User: The target is a DUF1836 domain-containing protein from Erysipelothrix sp.

Target sequence: MKDYEEWVKRLMNFRLPRFDELPEIALYLDQVIEYVNEVLADLHQDKREVITRSMVNNYVKHKIMPAPHKKRYTNEHIAYIIVISTFKSIMSLNNIDVGIQSVLSGMEPKLGYDVFVEYVESSIRGTIARILREEDSKWEPAHDGMVLLPLKIASLTFAGKTLIDNFFDTKEEKI

Starting minibinder sequence: SKMSEEEKEAVAEFLKKIEEAFKKKDIKKLNRLVLQVNKNKKISLKSKEKLADLAGELQEIIYGQ

Modelled complex:
């Protein structure tokens, strides 16, 4: 109760790395998993690990992200993993893939990833501000339009789900 | 290519930590060390790549045992 409220206040400052802040070196799968779990840790009060080897292998098998080269994952691969892992809890992998392809039809991958980060961050802060009846931050990203509507909706849904899951201390089955 | 003395010291320290983690078969520590290497401002990109490759190869050896 007090711990949840304190965690919510800390979540207002939740940040995802921008594309330029992603690891500049190509990484092996377990190194990627360590990194992504570190990046996503603050989304859970218990700082549970979110992503596994099995999950990433599944994303590659179903061609939702590019395959690694010689067992190495670049910053572009890591960006895919962050996007997919963020939205996996609120929509199907097929719909995530459709959404990614839609954004990439109109944007370079680096820009598309940074726009995704902006929507997630602003949606979390805006949702918390509304729930706590505090001053609204300007949570809408600079990029907008009908092609980004699914991303805007998914980001708001993700913010709500993150908040409610952590209120009830929800535990997801590990894959 | 020629490394500064500051870079040489940082690389040597990470090599020692990587060796210690490998001897203990501590895969989690190997992974965390690579992330620490990536964040280190004293280490060139080329040296970071070599350290990450080494740690990854050592991890594969542990899995194969």
């Amino acid at each position: 109760m007090k711990d949840y409220e304190e965690w919510v206040k800390r979540l207002m400052n939740f940040r995802l790395p921008r594309f330029d802040e992603l690891p500049e070196i190509a990484l092996y799968l377990d190194q990627v998993i360590e990194y992504v779990n570190e990046v996503l840790a603050d989304l859970h009060q218990d700082k549970r690990e979110v992503i596994t080897r099995s999950m990433v292998n599944n994303y590659v098998k179903h061609k939702i992200m590019p395959a690694p080269h010689k067992k190495r994952y670049t910053n572009e691969h890591i960006a895919y993993i962050i996007v997919i892992s963020t939205f996996k809890s609120i929509m199907s992998l097929n719909n995530i893939d459709v959404g990614i392809q839609s954004v990439l039809s109109g944007m370079e991958p680096k820009l598309g990833y940074d726009v995704f980060v902006e929507y997630v961050e602003s949606s979390i802060r805006g949702t918390i501000a509304r729930i706590l009846r505090e001053e609204d931050s300007k949570w809408e990203p600079a990029h907008d339009g009908m092609v980004l509507l699914p991303l805007k909706i998914a980001s708001l849904t993700f913010a709500g789900k993150t908040l409610i899951d952590n209120f009830f201390d929800t535990k997801e089955e590990k894959i | 290519s020629k490394m500064s003395e500051e870079e040489k010291e940082a690389v040597a320290e990470f090599l020692k930590k990587i060796e210690e983690a490998f001897k203990k078969k501590d895969i989690k520590k190997l992974n965390r060390l690579v992330l620490q290497v990536n964040k280190n401002k004293k280490i060139s990109l080329k040296s970071k790549e070599k350290l990450a490759d080494l740690a990854g190869e050592l991890q594969e050896i542990i899995y194969g045992q």

Every structure here is computed rather than measured, as is every verdict on whether binding rises, falls or holds.

Evaluate V34F: better binder, worse binder, or equivalent?

Model: A much worse binder, by prediction. The binder's V34, in its second helix, rests against target Q31. With phenylalanine there, no reliable bound arrangement emerges, which suggests the ring is too bulky for the space.

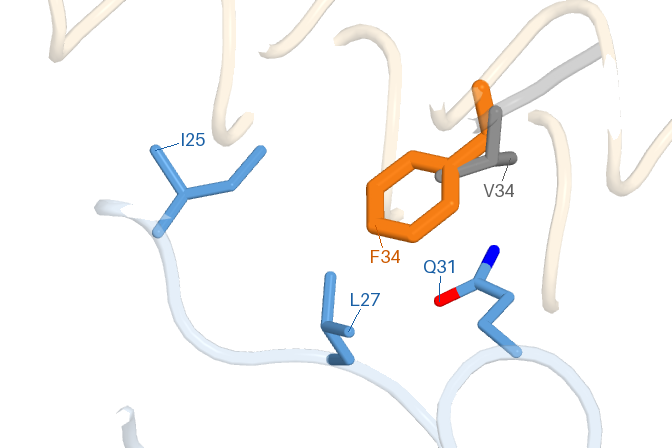
V34F near target I25, L27 and Q31, with the old side chain in gray, the new one in orange and target residues in blue. Throughout, dashed lines are the polar contacts of just the one model drawn; the text goes by what most predictions agree on, which may be fewer bonds.

User: Does A52N sacrifice binding strength?

Model: Yes, a great deal of predicted strength. The binder's A52, in the third helix, hydrogen-bonds through its backbone to target Q31. Asparagine also bonds to Q31, touches target I25 and bonds to the target's A26 backbone. However, binder Q59 loses its hydrogen bond to target D30, and binder E60 its salt bridge to target K71. The local gains may come at the price of shifting the helix.

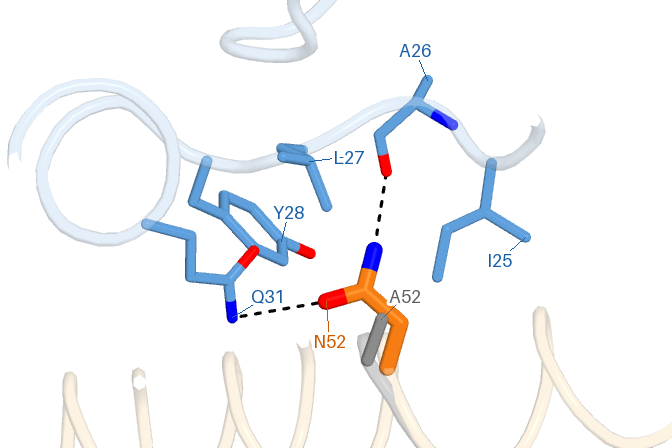
A52N with target I25, A26, Y28 and Q31.

User: Is binding to the target worse or better with L45K?

Model: Better, in the model, so this mutant becomes the parent. Both leucine and lysine lie against target E24 from the binder's third helix. A positive side chain plausibly suits this acidic loop residue, though no new salt bridge appears to confirm that.

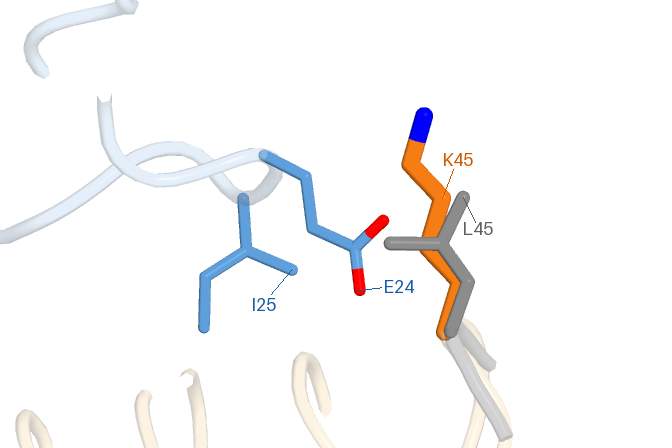
L45K with target E24 and I25.

User: Where does L35R stand relative to the parent?

Model: Far behind it in predicted binding. The binder's L35, in the second helix, nestles against target E34 and Y35. Arginine might seem a good partner for the glutamate, but the mutant has no dependable docked structure. Leucine's compact, nonpolar shape probably matters more here than charge pairing.

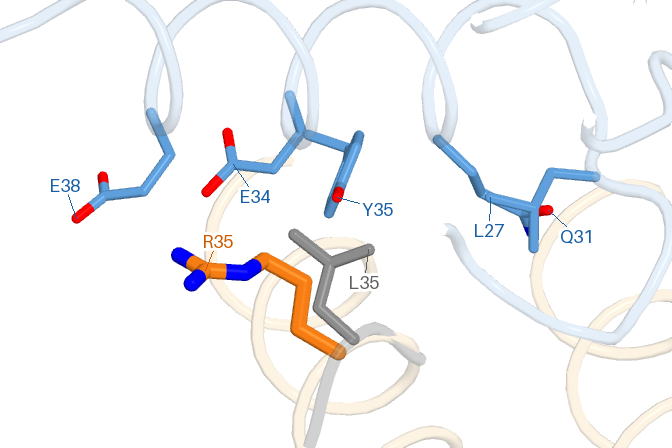
L35R with target E34, Y35 and E38.

User: Is K28E likely to be harmful to binding?

Model: Yes, likely very harmful. The binder's K28, in the second helix, forms salt bridges with target E34 and E49. Glutamate holds no lasting contact with the target, and binder R32 also loses touch with target E34. Reversing the charge presumably turns attraction into repulsion.

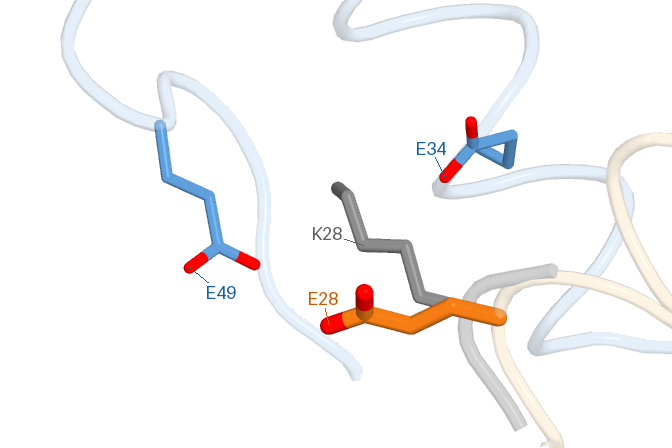
K28E with target E34 and E49.

User: Does the Y63E mutant bind more tightly than the parent?

Model: No, computed binding is essentially unchanged, and the parent stays. The binder's Y63, late in the third helix, touches and hydrogen-bonds to target D30. Glutamate puts a like charge near D30 but forms a salt bridge with target R53, while binder K39 picks up one with target E38. The gains and losses may cancel.

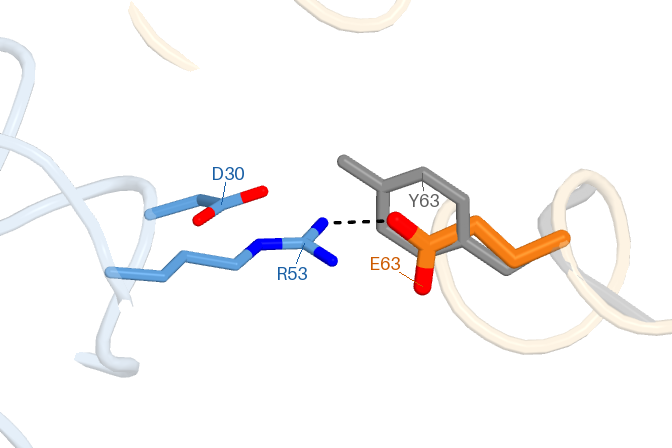
Y63E with target D30 and R53.

User: How does L35Y rate: better, worse, or equivalent?

Model: Much worse, according to the prediction. Tyrosine keeps leucine's contact with target Y35 but trades target E34 for E38. Binder R32 gains a salt bridge to target E38, which is not enough to compensate. The larger ring may disturb how the helices fit together.

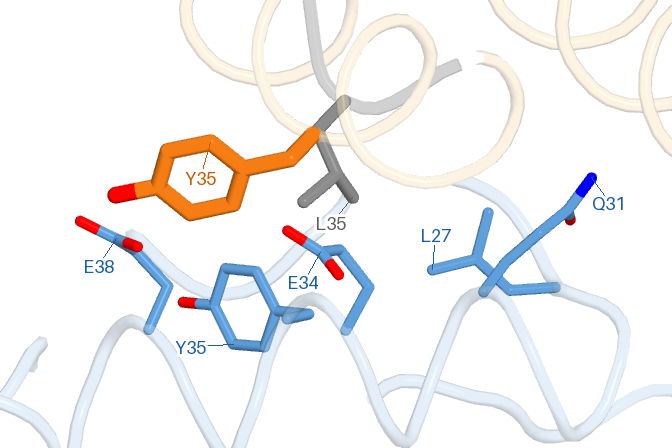
L35Y with target E34, Y35 and E38.

User: Does A52R give up any binding strength?

Model: No, predicted strength improves, and this mutant is the new parent. Where alanine offered a backbone bond to target Q31, arginine stretches along the target's loop, touching I25 and Y28 and hydrogen-bonding to the A26 backbone. Binder K45 now reaches target I25, and binder D53 bonds to target Y28.

These gains seem to outweigh the nearby positive charge of target R72 and the loss of the bridge between binder E60 and target K71. Asparagine also reached I25 and A26, so engaging Y28 may be what sets arginine apart.

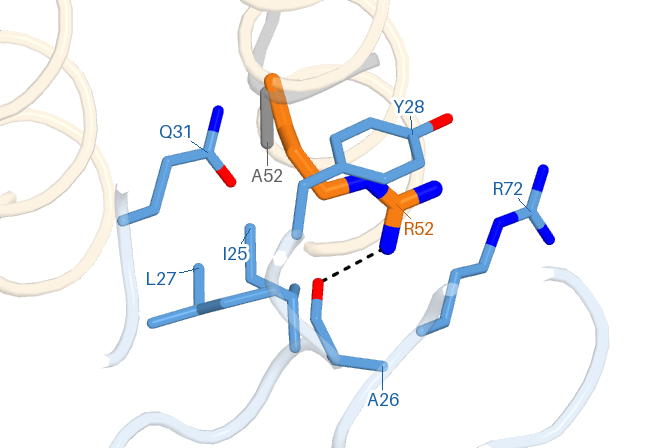
A52R with target I25, A26, Y28 and R72.

User: Is binding worse or better with G64N?

Model: Neither; it is predicted to be about the same, so the parent keeps glycine. At the end of the binder's third helix, neither residue makes sustained contact with the target, which probably explains the indifference.

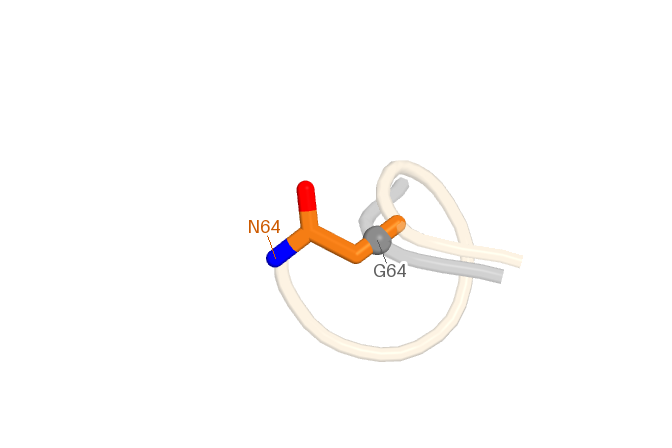
G64N, with no target residue close enough to be drawn.

User: Where does E49Y place against the parent?

Model: Far behind, as modelled. The binder's E49, in the third helix, leans on target I25, and tyrosine does the same. The contacts do not explain the drop.

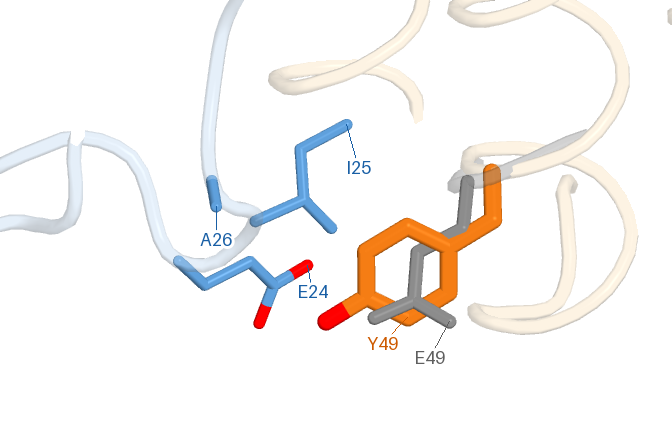
E49Y with target E24, I25 and A26.

User: Is K48F likely to hurt binding?

Model: Yes, it is expected to hurt badly. The binder's K48, in the third helix, touches target E24 and I25 and forms a salt bridge with E24. Phenylalanine contacts target I25 and L27 but gives up the bridge. Binder N38 also loses its contact with target P23 and its bond to the target's E24 backbone, and binder R52 slips off target I25. The positive charge appears to help hold this whole loop against the binder.

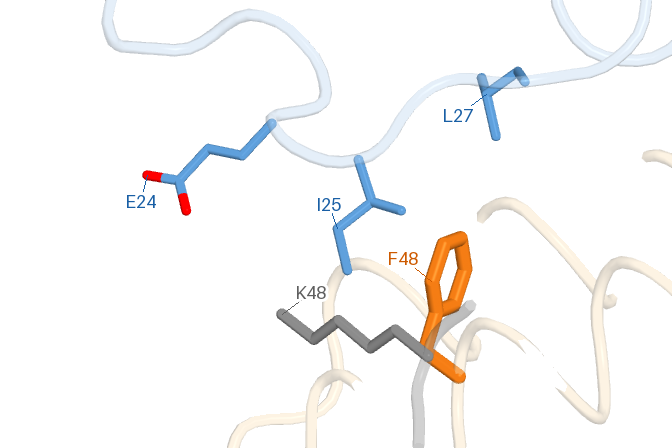
K48F with target E24, I25 and L27.

User: Does the N31H mutant bind the target more tightly than the parent?

Model: No, predicted binding is far weaker. The binder's N31, in the second helix, sits against target D30, Q31 and E34, and histidine touches the same residues. The ring may fit less comfortably than the small amide, but the contacts reveal no cause.

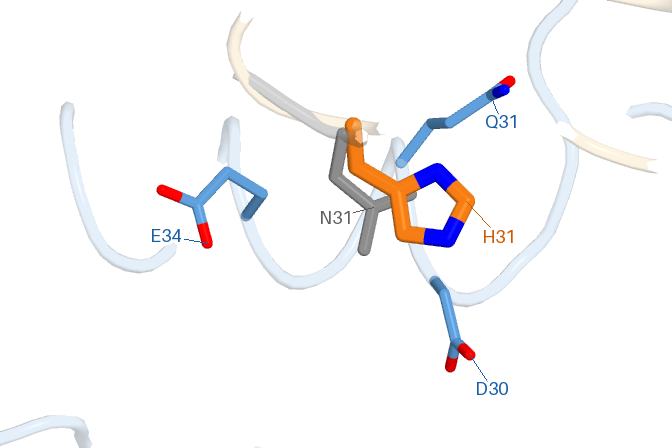
N31H with target D30, Q31 and E34.

User: Evaluate L35A: is it a better, worse or equivalent binder?

Model: It is predicted to be much worse. Alanine removes most of the side chain that meets target E34 and Y35, and the complex can no longer be modelled with confidence. Since arginine and tyrosine also fare poorly, the site seems to need a nonpolar group of about leucine's size.

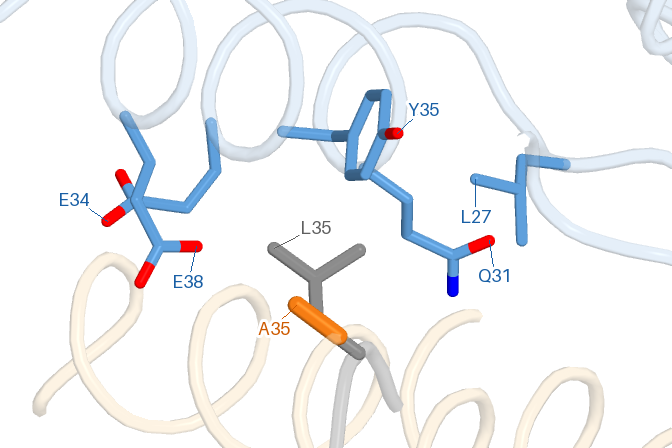
L35A with target E34 and Y35.

User: Does R52K cost binding strength?

Model: Yes, the computed cost is large. The binder's R52 touches target I25 and Y28 and bonds to the A26 backbone, whereas lysine yields no trustworthy binding arrangement. Both are positive, so the advantage probably lies in arginine's flat guanidinium group, which can lie against a ring and donate hydrogen bonds in several directions.

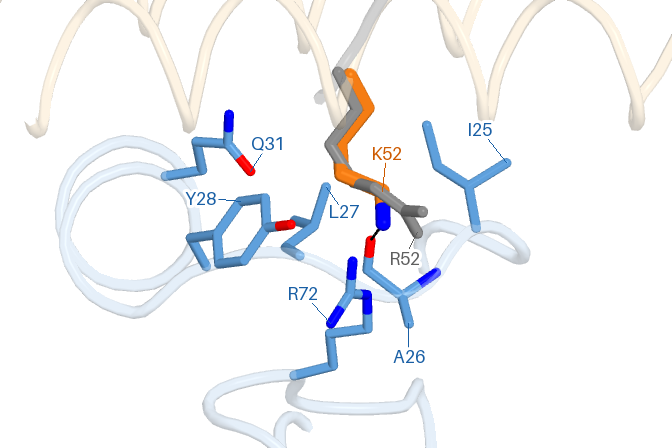
R52K with target I25, A26 and Y28.

User: With N38D, is binding worse or better?

Model: Better, by prediction, and the mutation is carried into the parent. The binder's N38, in the second helix, touches target P23 and hydrogen-bonds to the target's E24 backbone. Aspartate keeps both interactions, adds contact with target E24 and I25, and bonds to the I25 backbone too. A carboxylate is a good acceptor for backbone NH groups, which may outweigh the like charge of target E24 nearby.

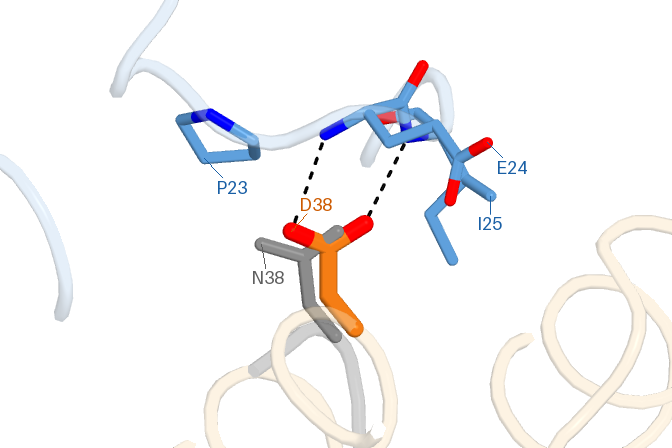
N38D with target P23, E24 and I25.

User: Where does K48R stand relative to the parent?

Model: Level with it in the predictions, so lysine stays. Arginine preserves both the salt bridge to target E24 and the contact with target I25. Taken with the phenylalanine mutant, this suggests the position needs a long, positive side chain, and either one serves.

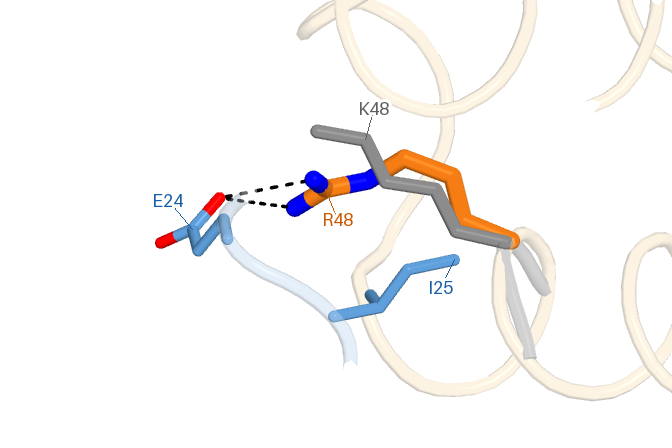
K48R with target E24 and I25.

User: Is R52I likely to be harmful to binding?

Model: Yes, the predicted harm is large, and the parent is kept. Isoleucine touches target I25 and L27 and retains the backbone bond to target Q31 that arginine makes in this parent. It loses the contact with target Y28 and the bond to the target's A26 backbone. Binder D53 trades its bond to target Y28 for a salt bridge with target R72, and binder Y63 gains contact with target D30, but binder D38 loses its close fit against target E24 and I25. A short, branched side chain apparently cannot secure the loop as arginine does.

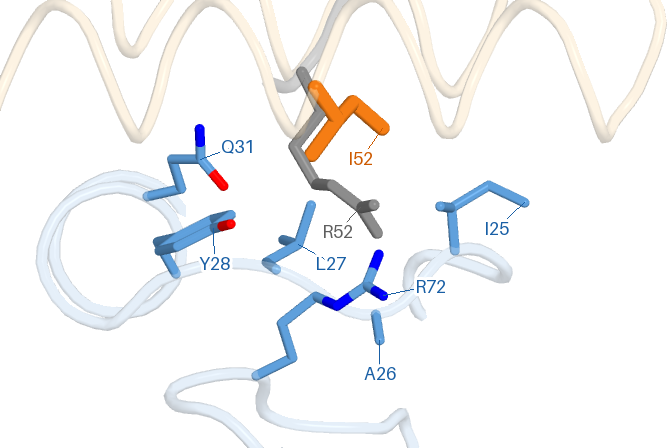
R52I with target I25, A26, L27 and Y28.

User: Which design is best overall, and what does this target want from a binder?

Model: The best is N38D+L45K+A52R, predicted to bind far better than the starting design, with a confidently modelled interface.

Its sequence is: SKMSEEEKEAVAEFLKKIEEAFKKKDIKKLNRLVLQVDKNKKISKKSKEKLRDLAGELQEIIYGQ

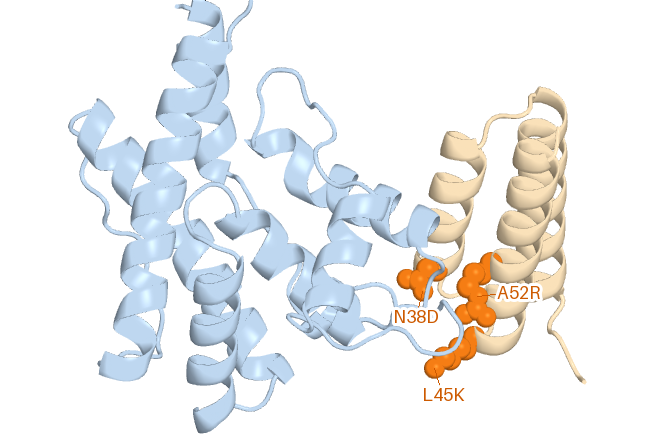
The whole final complex, with the target in pale blue, the binder in pale orange and the side chains changed by N38D+L45K+A52R as orange spheres.

The predictions favor a binder that grips the target's loop from P23 to Y28, where all the retained mutations act. That means aspartate at binder position 38 to bond with the loop backbone, lysine rather than leucine at 45, and lysine or arginine at 48 to pair with target E24. At 52 they favor arginine, reaching target I25, A26 and Y28, while asparagine, lysine and isoleucine all fall well short.

Against the target's helix from D30 to Y35, they favor keeping the starting fit: a positive binder K28 for target E34 and nearby E49, a small polar N31, a compact V34 and a medium-sized, nonpolar L35. Binder positions 63 and 64 tolerate the mutations tried.

The predictions argue against new rings at binder positions 31, 34, 35, 48 and 49, a negative charge at 28, and shrinking or charging L35. A nearby like charge, by contrast, appears acceptable when the side chain also bonds to the loop backbone, as binder D38 and R52 do.